Scientist: An arginine on a target helix stands out at this site, meeting the binder through packing, hydrogen bonds and a salt bridge. It belongs to a co-chaperone DjlA N-terminal domain-containing protein from Alteromonadaceae.

The target sequence, possibly a single domain, is: MLKSILQFFSASPKDEPAPHQLEIATAALLSEVVRADSLSDERELAKLRELIRQNFDLTEEDVENIVRVGEKRSEEAVDLVQFTKALNKGMSAQGKEQVMKGLWEIAFADSTLSPDEEYIIRKIADLLYIPHSSFIKTKLDAGSA

The starting 68-residue minibinder is: MTDRELAKRAVKAYFAGPRAYERVMREIERENPEIAREARAYFSDDDAEDRELFEDMEREYVEELEAQ

Co-folded model of the target and the binder:
Amino acid sequence: MLKSILQFFSASPKDEPAPHQLEIATAALLSEVVRADSLSDERELAKLRELIRQNFDLTEEDVENIVRVGEKRSEEAVDLVQFTKALNKGMSAQGKEQVMKGLWEIAFADSTLSPDEEYIIRKIADLLYIPHSSFIKTKLDAGSA
Amino acid sequence: MTDRELAKRAVKAYFAGPRAYERVMREIERENPEIAREARAYFSDDDAEDRELFEDMEREYVEELEAQ
């Protein structure tokens, strides 16, 4: 008498989101700024990892995986809306302001802010519904460091 | 075109990229120099007098993008 173990599997939950979707979307947005500079450098990548570590409660293994997946998602994306929509659903206004500060910190990490980096950061801010006062404040805060 | 239509054209061009933005802004400037000046102020984070107009058009466009 073998009770069907297959009945056991038919009750599996199907609607749980993939783990770390918010973290991966955040890493993808940060990666967009790294990629806006035609020459990636270690300082920007190191800053990206630090920002993910600081903003989320993660193991170092998870940080490395999230950064890698986020970079891949950024490279494959046709637009930013998939990432910003995830943050708009899952992140407070204060959390989105911290992401904005992180975007500026990456842009300033190699001591130069390029026009291409500033353009993509403004576009991200608009898609996140960031008030202009917060956009300016986060830029000034990051630039003063 | 109305001020709202011109403002939304500027917003869409901004999202399309810097080259598209510059091309569209020249067209807007010829039709309505005041709207062109206000759009440039809005996207440069200078003092724009019609900030609410551009904020409304931008929110509308971003909502359209999220709905797709």

Colleague: All structures and binding effects here are computed predictions, and none is a laboratory measurement.

Scientist: The first round is p.Glu58Arg. In the binder's fourth helix, Glu58 rests against the target's Asp126. What happens?

Colleague: Predicted affinity rises sharply, and this becomes the baseline. Arg58 forms a salt bridge with Asp126, lies against target Tyr129 and hydrogen-bonds to the Ile130 backbone. Binder residues Ser44, Asp47 and Asp50 also gain hydrogen bonds to target His132. Removing repulsion between two acids probably contributes, as does arginine's reach.

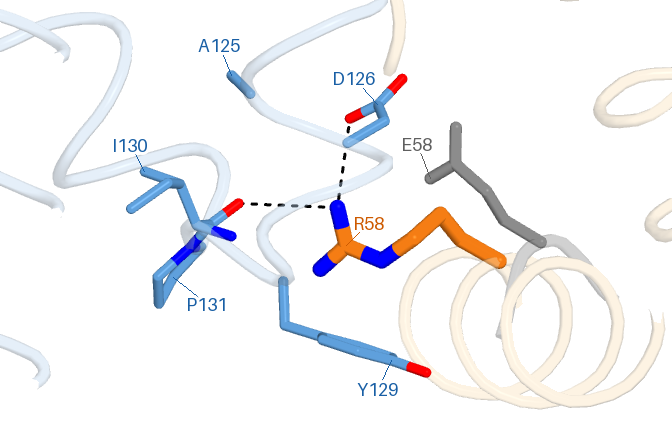
Here p.Glu58Arg appears with the old side chain gray, the new orange, and target residues including Asp126, Tyr129 and Ile130 blue. Here and below, any dashes link polar atoms that lie close in one sampled model; the text follows the consensus of the predictions, so the two can differ.

Scientist: What about p.Asp45Thr? In the baseline, this loop aspartate touches target Ile136, pairs with Lys139 and sits near the acidic Glu118.

Colleague: It is predicted to be harmless but no better, so the baseline stays. Thr45 hydrogen-bonds to Glu118 and Lys139 and contacts target Phe135 and Ile136, plausibly offsetting the lost salt bridge.

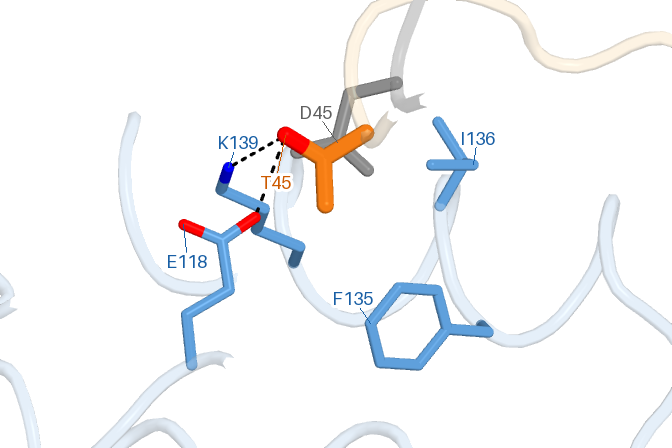
Target Glu118, Phe135, Ile136 and Lys139 surround p.Asp45Thr.

Scientist: And p.Glu63Val, where the fourth-helix glutamate only grazes target Tyr129?

Colleague: Predicted affinity falls. Valine grazes Tyr129 too, so the contacts do not explain the loss.

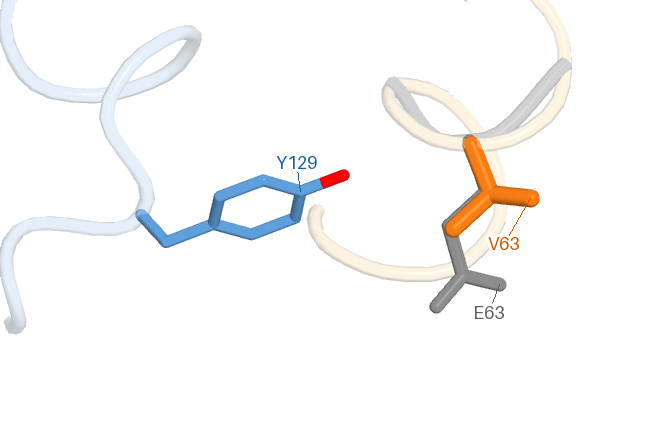
The substitution p.Glu63Val is shown beside target Tyr129.

Scientist: The binder's loop residue Ala48 nestles against target Ser133 and Ile136. How does p.Ala48Leu fare?

Colleague: It is predicted to be very harmful. Leucine keeps the Ile136 contact but loses Ser133, suggesting that a bulkier side chain fits poorly here.

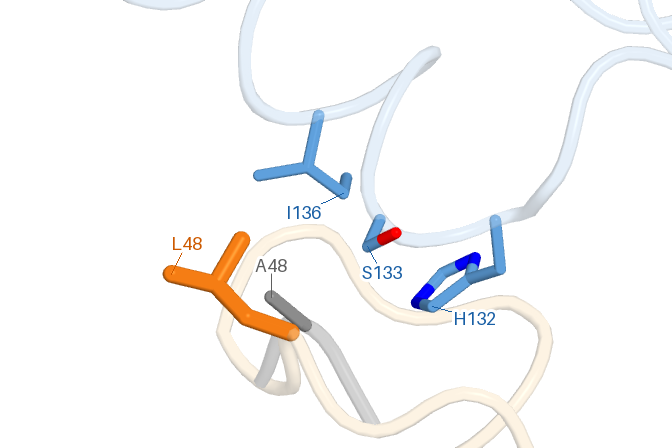
Target His132, Ser133 and Ile136 accompany p.Ala48Leu.

Scientist: In the same loop, Asp50 hydrogen-bonds to the target backbone at His132 and Ser133, and to the serine's side chain. What does p.Asp50Ile do?

Colleague: Predicted affinity falls steeply. Isoleucine makes no lasting target contact. Binder Asp46 gains a backbone bond to His132, but Asp47 loses its own, and Asp45 leaves target Ile136. The carboxylate probably anchors the loop through bonds that a hydrocarbon cannot form.

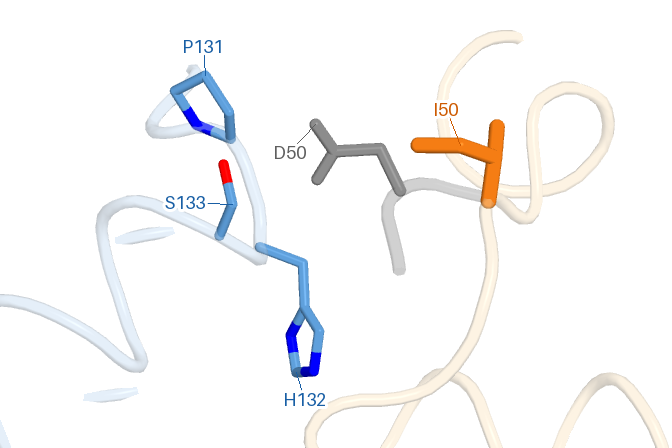
The view shows p.Asp50Ile with target Pro131, His132 and Ser133.

Scientist: Gly17, in the loop before the binder's second helix, bonds through its backbone to target Tyr119. What follows from p.Gly17Ala?

Colleague: The substitution is predicted to be harmful. Ala17 has no stable contact, and the binder also loses Ser44's bond to target His132 and Arg58's packing with Tyr129. The turn may need glycine's small size or unusual backbone angles.

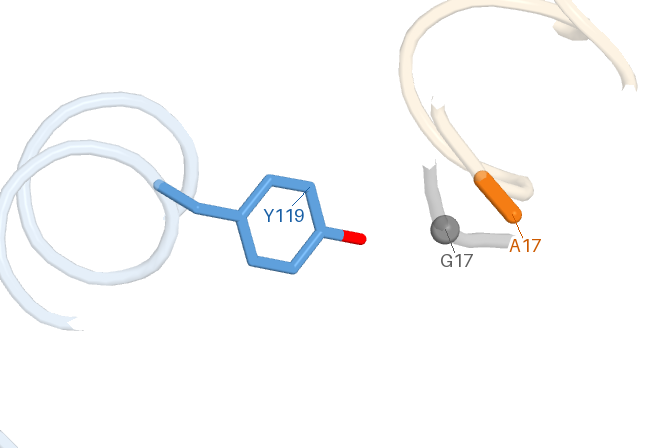
Target Tyr119 is drawn beside p.Gly17Ala.

Scientist: How about p.Gly17Val, replacing the same glycine at Tyr119?

Colleague: The fall in predicted affinity is large. The binder cannot be placed reliably on the target, so its contacts are unknown. A branched side chain could strain the turn more than alanine does.

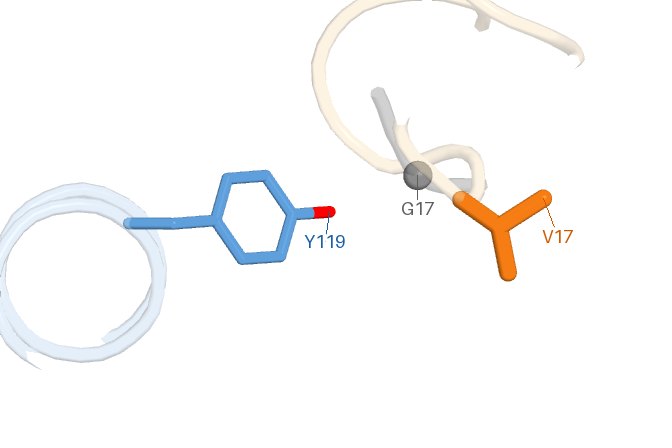
The p.Gly17Val variant is laid onto the baseline pose by target Tyr119.

Scientist: And p.Gly17Trp, exchanging that glycine for an aromatic residue next to Tyr119?

Colleague: That is also predicted to be very harmful, with no dependable binding arrangement. All three replacements fit the idea that this turn has little tolerance for a side chain.

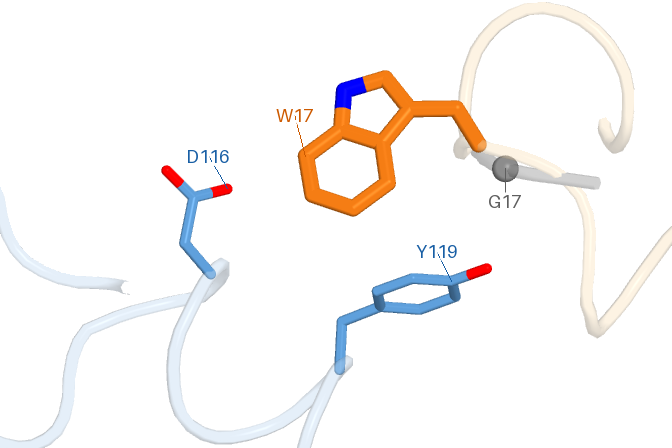
The p.Gly17Trp variant is overlaid on the baseline pose near target Asp116 and Tyr119.

Scientist: Binder loop residue Asp47 uses its backbone to bond to target His132. What comes of p.Asp47Arg?

Colleague: Predicted affinity falls. Arg47 keeps that bond and leans on His132, but brings positive charge near target Arg122. Binder Ser44 loses its His132 bond, and Asp50 its bonds to the target backbone. Repulsion may be displacing the loop.

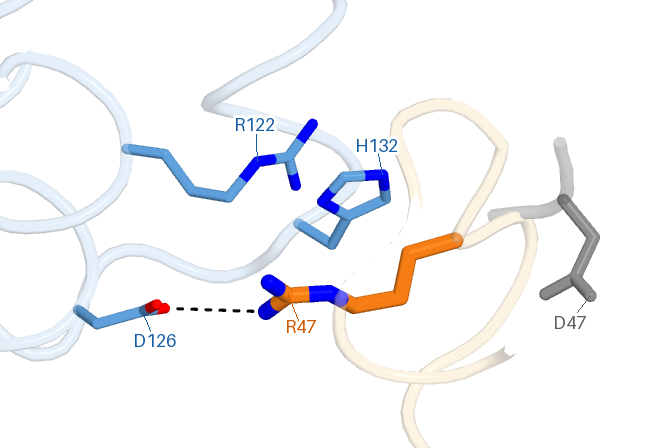
For p.Asp47Arg, the old binder is laid onto the new pose beside target Arg122, Asp126 and His132.

Scientist: This round combines p.Pro18Val and p.Ala48Gln. Pro18, in the second helix, rests on target Tyr119, while Ala48 meets Ser133 and Ile136. What is the result?

Colleague: Together they are predicted to be very harmful, and no trustworthy placement emerges. Losing proline's rigidity or crowding the loop could be responsible, but this round cannot separate them.

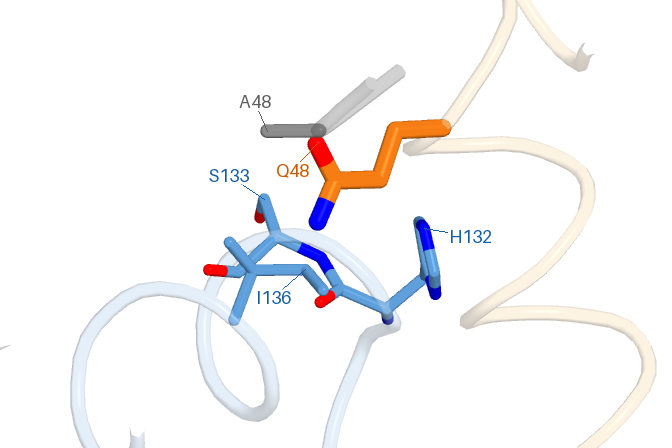
The p.Ala48Gln substitution is overlaid on the baseline pose with target His132, Ser133 and Ile136.

Scientist: What about p.Phe43Asp with p.Leu65Ile? Phe43, in the third helix, lies against target Arg122, and Leu65, in the fourth, against Val81.

Colleague: Predicted affinity falls for the pair. Ile65 still touches Val81, while Asp43 trades packing for a backbone bond to Arg122. Binder Tyr14 gains contacts with target Lys123, and binder Arg51 bonds to His132, but Ser44, Asp47 and Asp50 lose their bonds to that histidine. The missing ring may matter, though neither substitution is isolated.

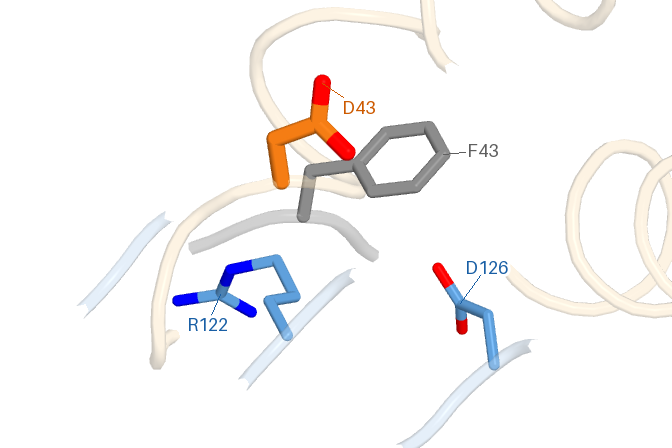
Target Arg122 and Asp126 are shown with p.Phe43Asp.

Scientist: And p.Pro18Val alone, replacing the proline against target Tyr119?

Colleague: Predicted affinity falls a long way, and the binder's position is again uncertain. Proline probably shapes the start of its helix. This substitution could account for the earlier pair's loss, leaving the effect of p.Ala48Gln unknown.

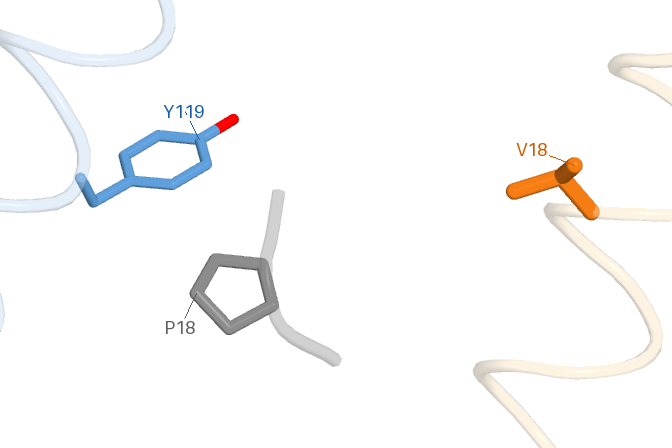
The p.Pro18Val variant is laid onto the baseline pose at target Tyr119.

Scientist: Take p.Tyr42Thr with p.Glu66Ser. The backbone of third-helix Tyr42 bonds to target Arg122 and His132. Fourth-helix Glu66 bonds to target Asn88 and Tyr129 and, through its backbone, Lys85. How do they do?

Colleague: The combination is predicted to be very harmful, with no reliable complex to inspect. Serine may be too short for glutamate's bonds, or threonine may unsettle the third helix; the blame cannot be assigned.

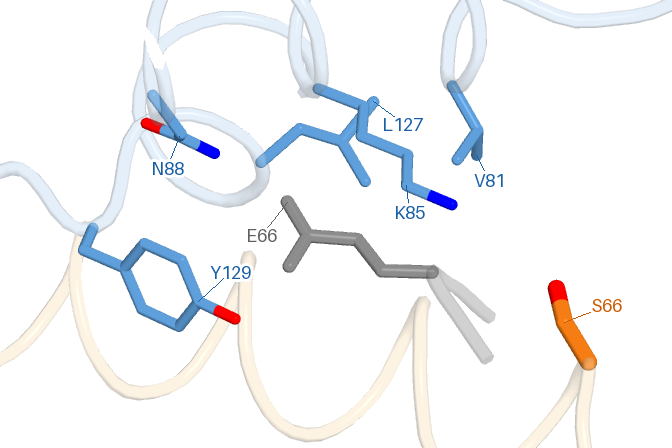
The p.Glu66Ser substitution is overlaid on the baseline pose near target Lys85, Asn88 and Tyr129.

Scientist: What does p.Phe43Tyr do to the ring resting on target Arg122?

Colleague: It is predicted to be helpful, and joins Arg58 in the baseline. Tyr43 lies against Arg122 as phenylalanine does, so the contacts offer no clear reason for the gain.

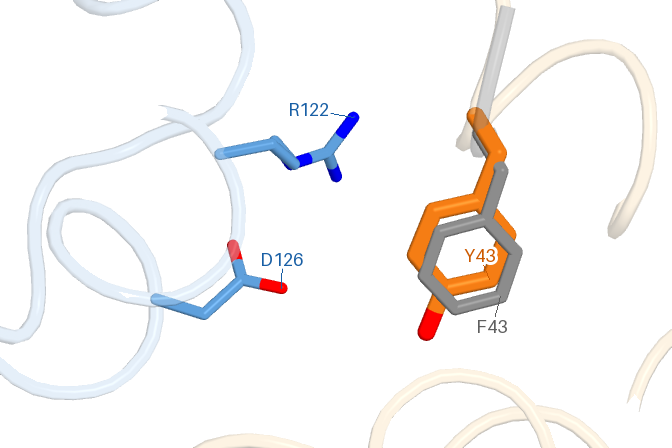
The close-up shows p.Phe43Tyr with target Arg122 and Asp126.

Scientist: In this baseline, Arg58 touches target Asp126 and Tyr129 and bonds to the Ile130 backbone. What about p.Arg58Asn?

Colleague: Predicted affinity falls heavily. Asn58 keeps only the Asp126 contact, while binder Tyr42 loses target His132 and Tyr43 its packing with Arg122. Since glutamate also ranks below arginine, length and positive charge probably both count.

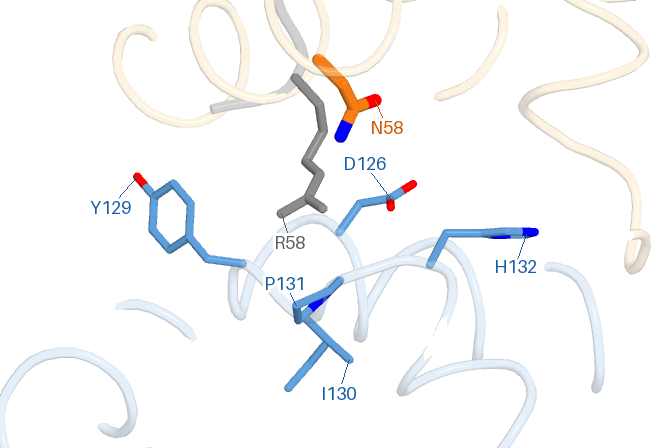
Target Asp126, Tyr129, Ile130 and His132 frame p.Arg58Asn.

Scientist: And p.Asp50Ser, at the aspartate that bonds to target His132 and Ser133?

Colleague: It is predicted to be very harmful. Ser50 holds no persistent contact, and binder Ala48 loses target Ile136. Taken with isoleucine, this suggests the site needs aspartate's charge and reach, beyond mere polarity.

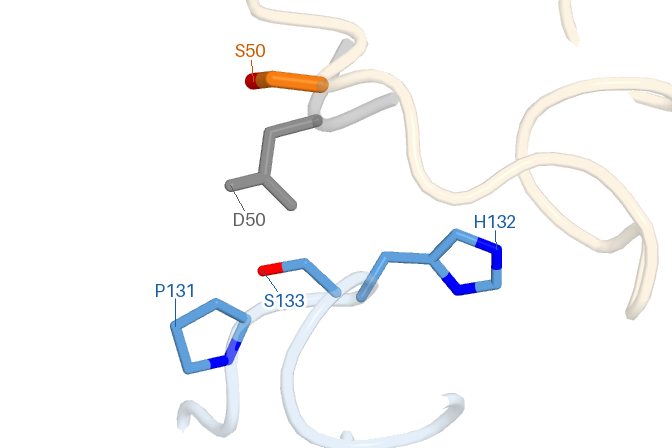
The substitution p.Asp50Ser appears beside target Pro131, His132 and Ser133.

Scientist: How do p.Tyr14Phe and p.Phe15Leu fare together in the first helix? Tyr14 contacts target Tyr119 and Arg122, Phe15 contacts Lys123, Asp126 and Leu127, and both backbones bond to Tyr119.

Colleague: Predicted affinity rises greatly, and both enter the baseline. Phe14 preserves the tyrosine's contacts. Leu15 keeps Lys123 and Asp126 but loses Leu127 and the Tyr119 bond. Elsewhere, binder Tyr43 gains a hydrogen bond to Asp126, and Ala48 and Asp50 gain packing with target Ser133. Smaller side chains may let the binder settle better, though neither substitution can take sole credit.

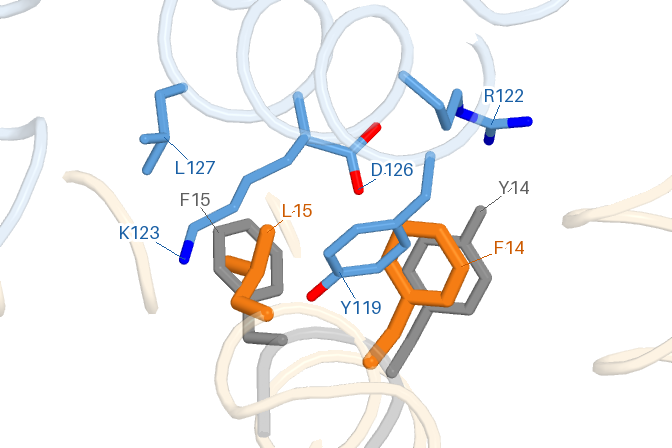
Both p.Tyr14Phe and p.Phe15Leu are shown with target Tyr119, Arg122, Lys123, Asp126 and Leu127.

Scientist: Which design ranks highest overall?

Colleague: The one carrying p.Tyr14Phe, p.Phe15Leu, p.Phe43Tyr and p.Glu58Arg, with a confidently modelled interface and predicted affinity far above the start.

Its sequence is: MTDRELAKRAVKAFLAGPRAYERVMREIERENPEIAREARAYYSDDDAEDRELFEDMRREYVEELEAQ

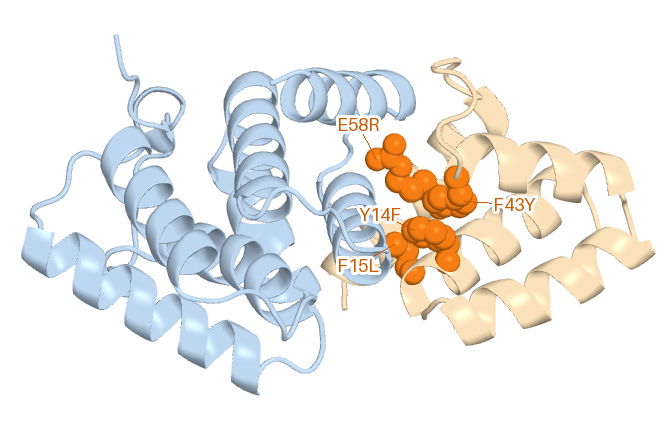
The whole complex shows the target pale blue, the binder pale orange, and side chains differing from the start as orange spheres.

Scientist: So what does this target want from a binder?

Colleague: Around the target's Arg122 and Asp126, the predictions favor a long, positive Arg58 and an aromatic, hydroxyl-bearing Tyr43 on the binder. Near target Tyr119, they favor Phe14 and Leu15 as a pair, followed by a Gly17 and Pro18 turn. At target His132, Ser133 and Ile136, they favor a loop with a small Ala48 and the carboxylate of Asp50. Binder Val62, Leu65 and Glu66 extend the modelled interface across target Val81, Lys85 and Tyr129, although their individual importance is untested.

The predictions argue against an acid or a short amide at binder position 58, any side chain at 17, valine at 18 or 63, positive charge at 47, bulk at 48 and loss of the aspartate at 50.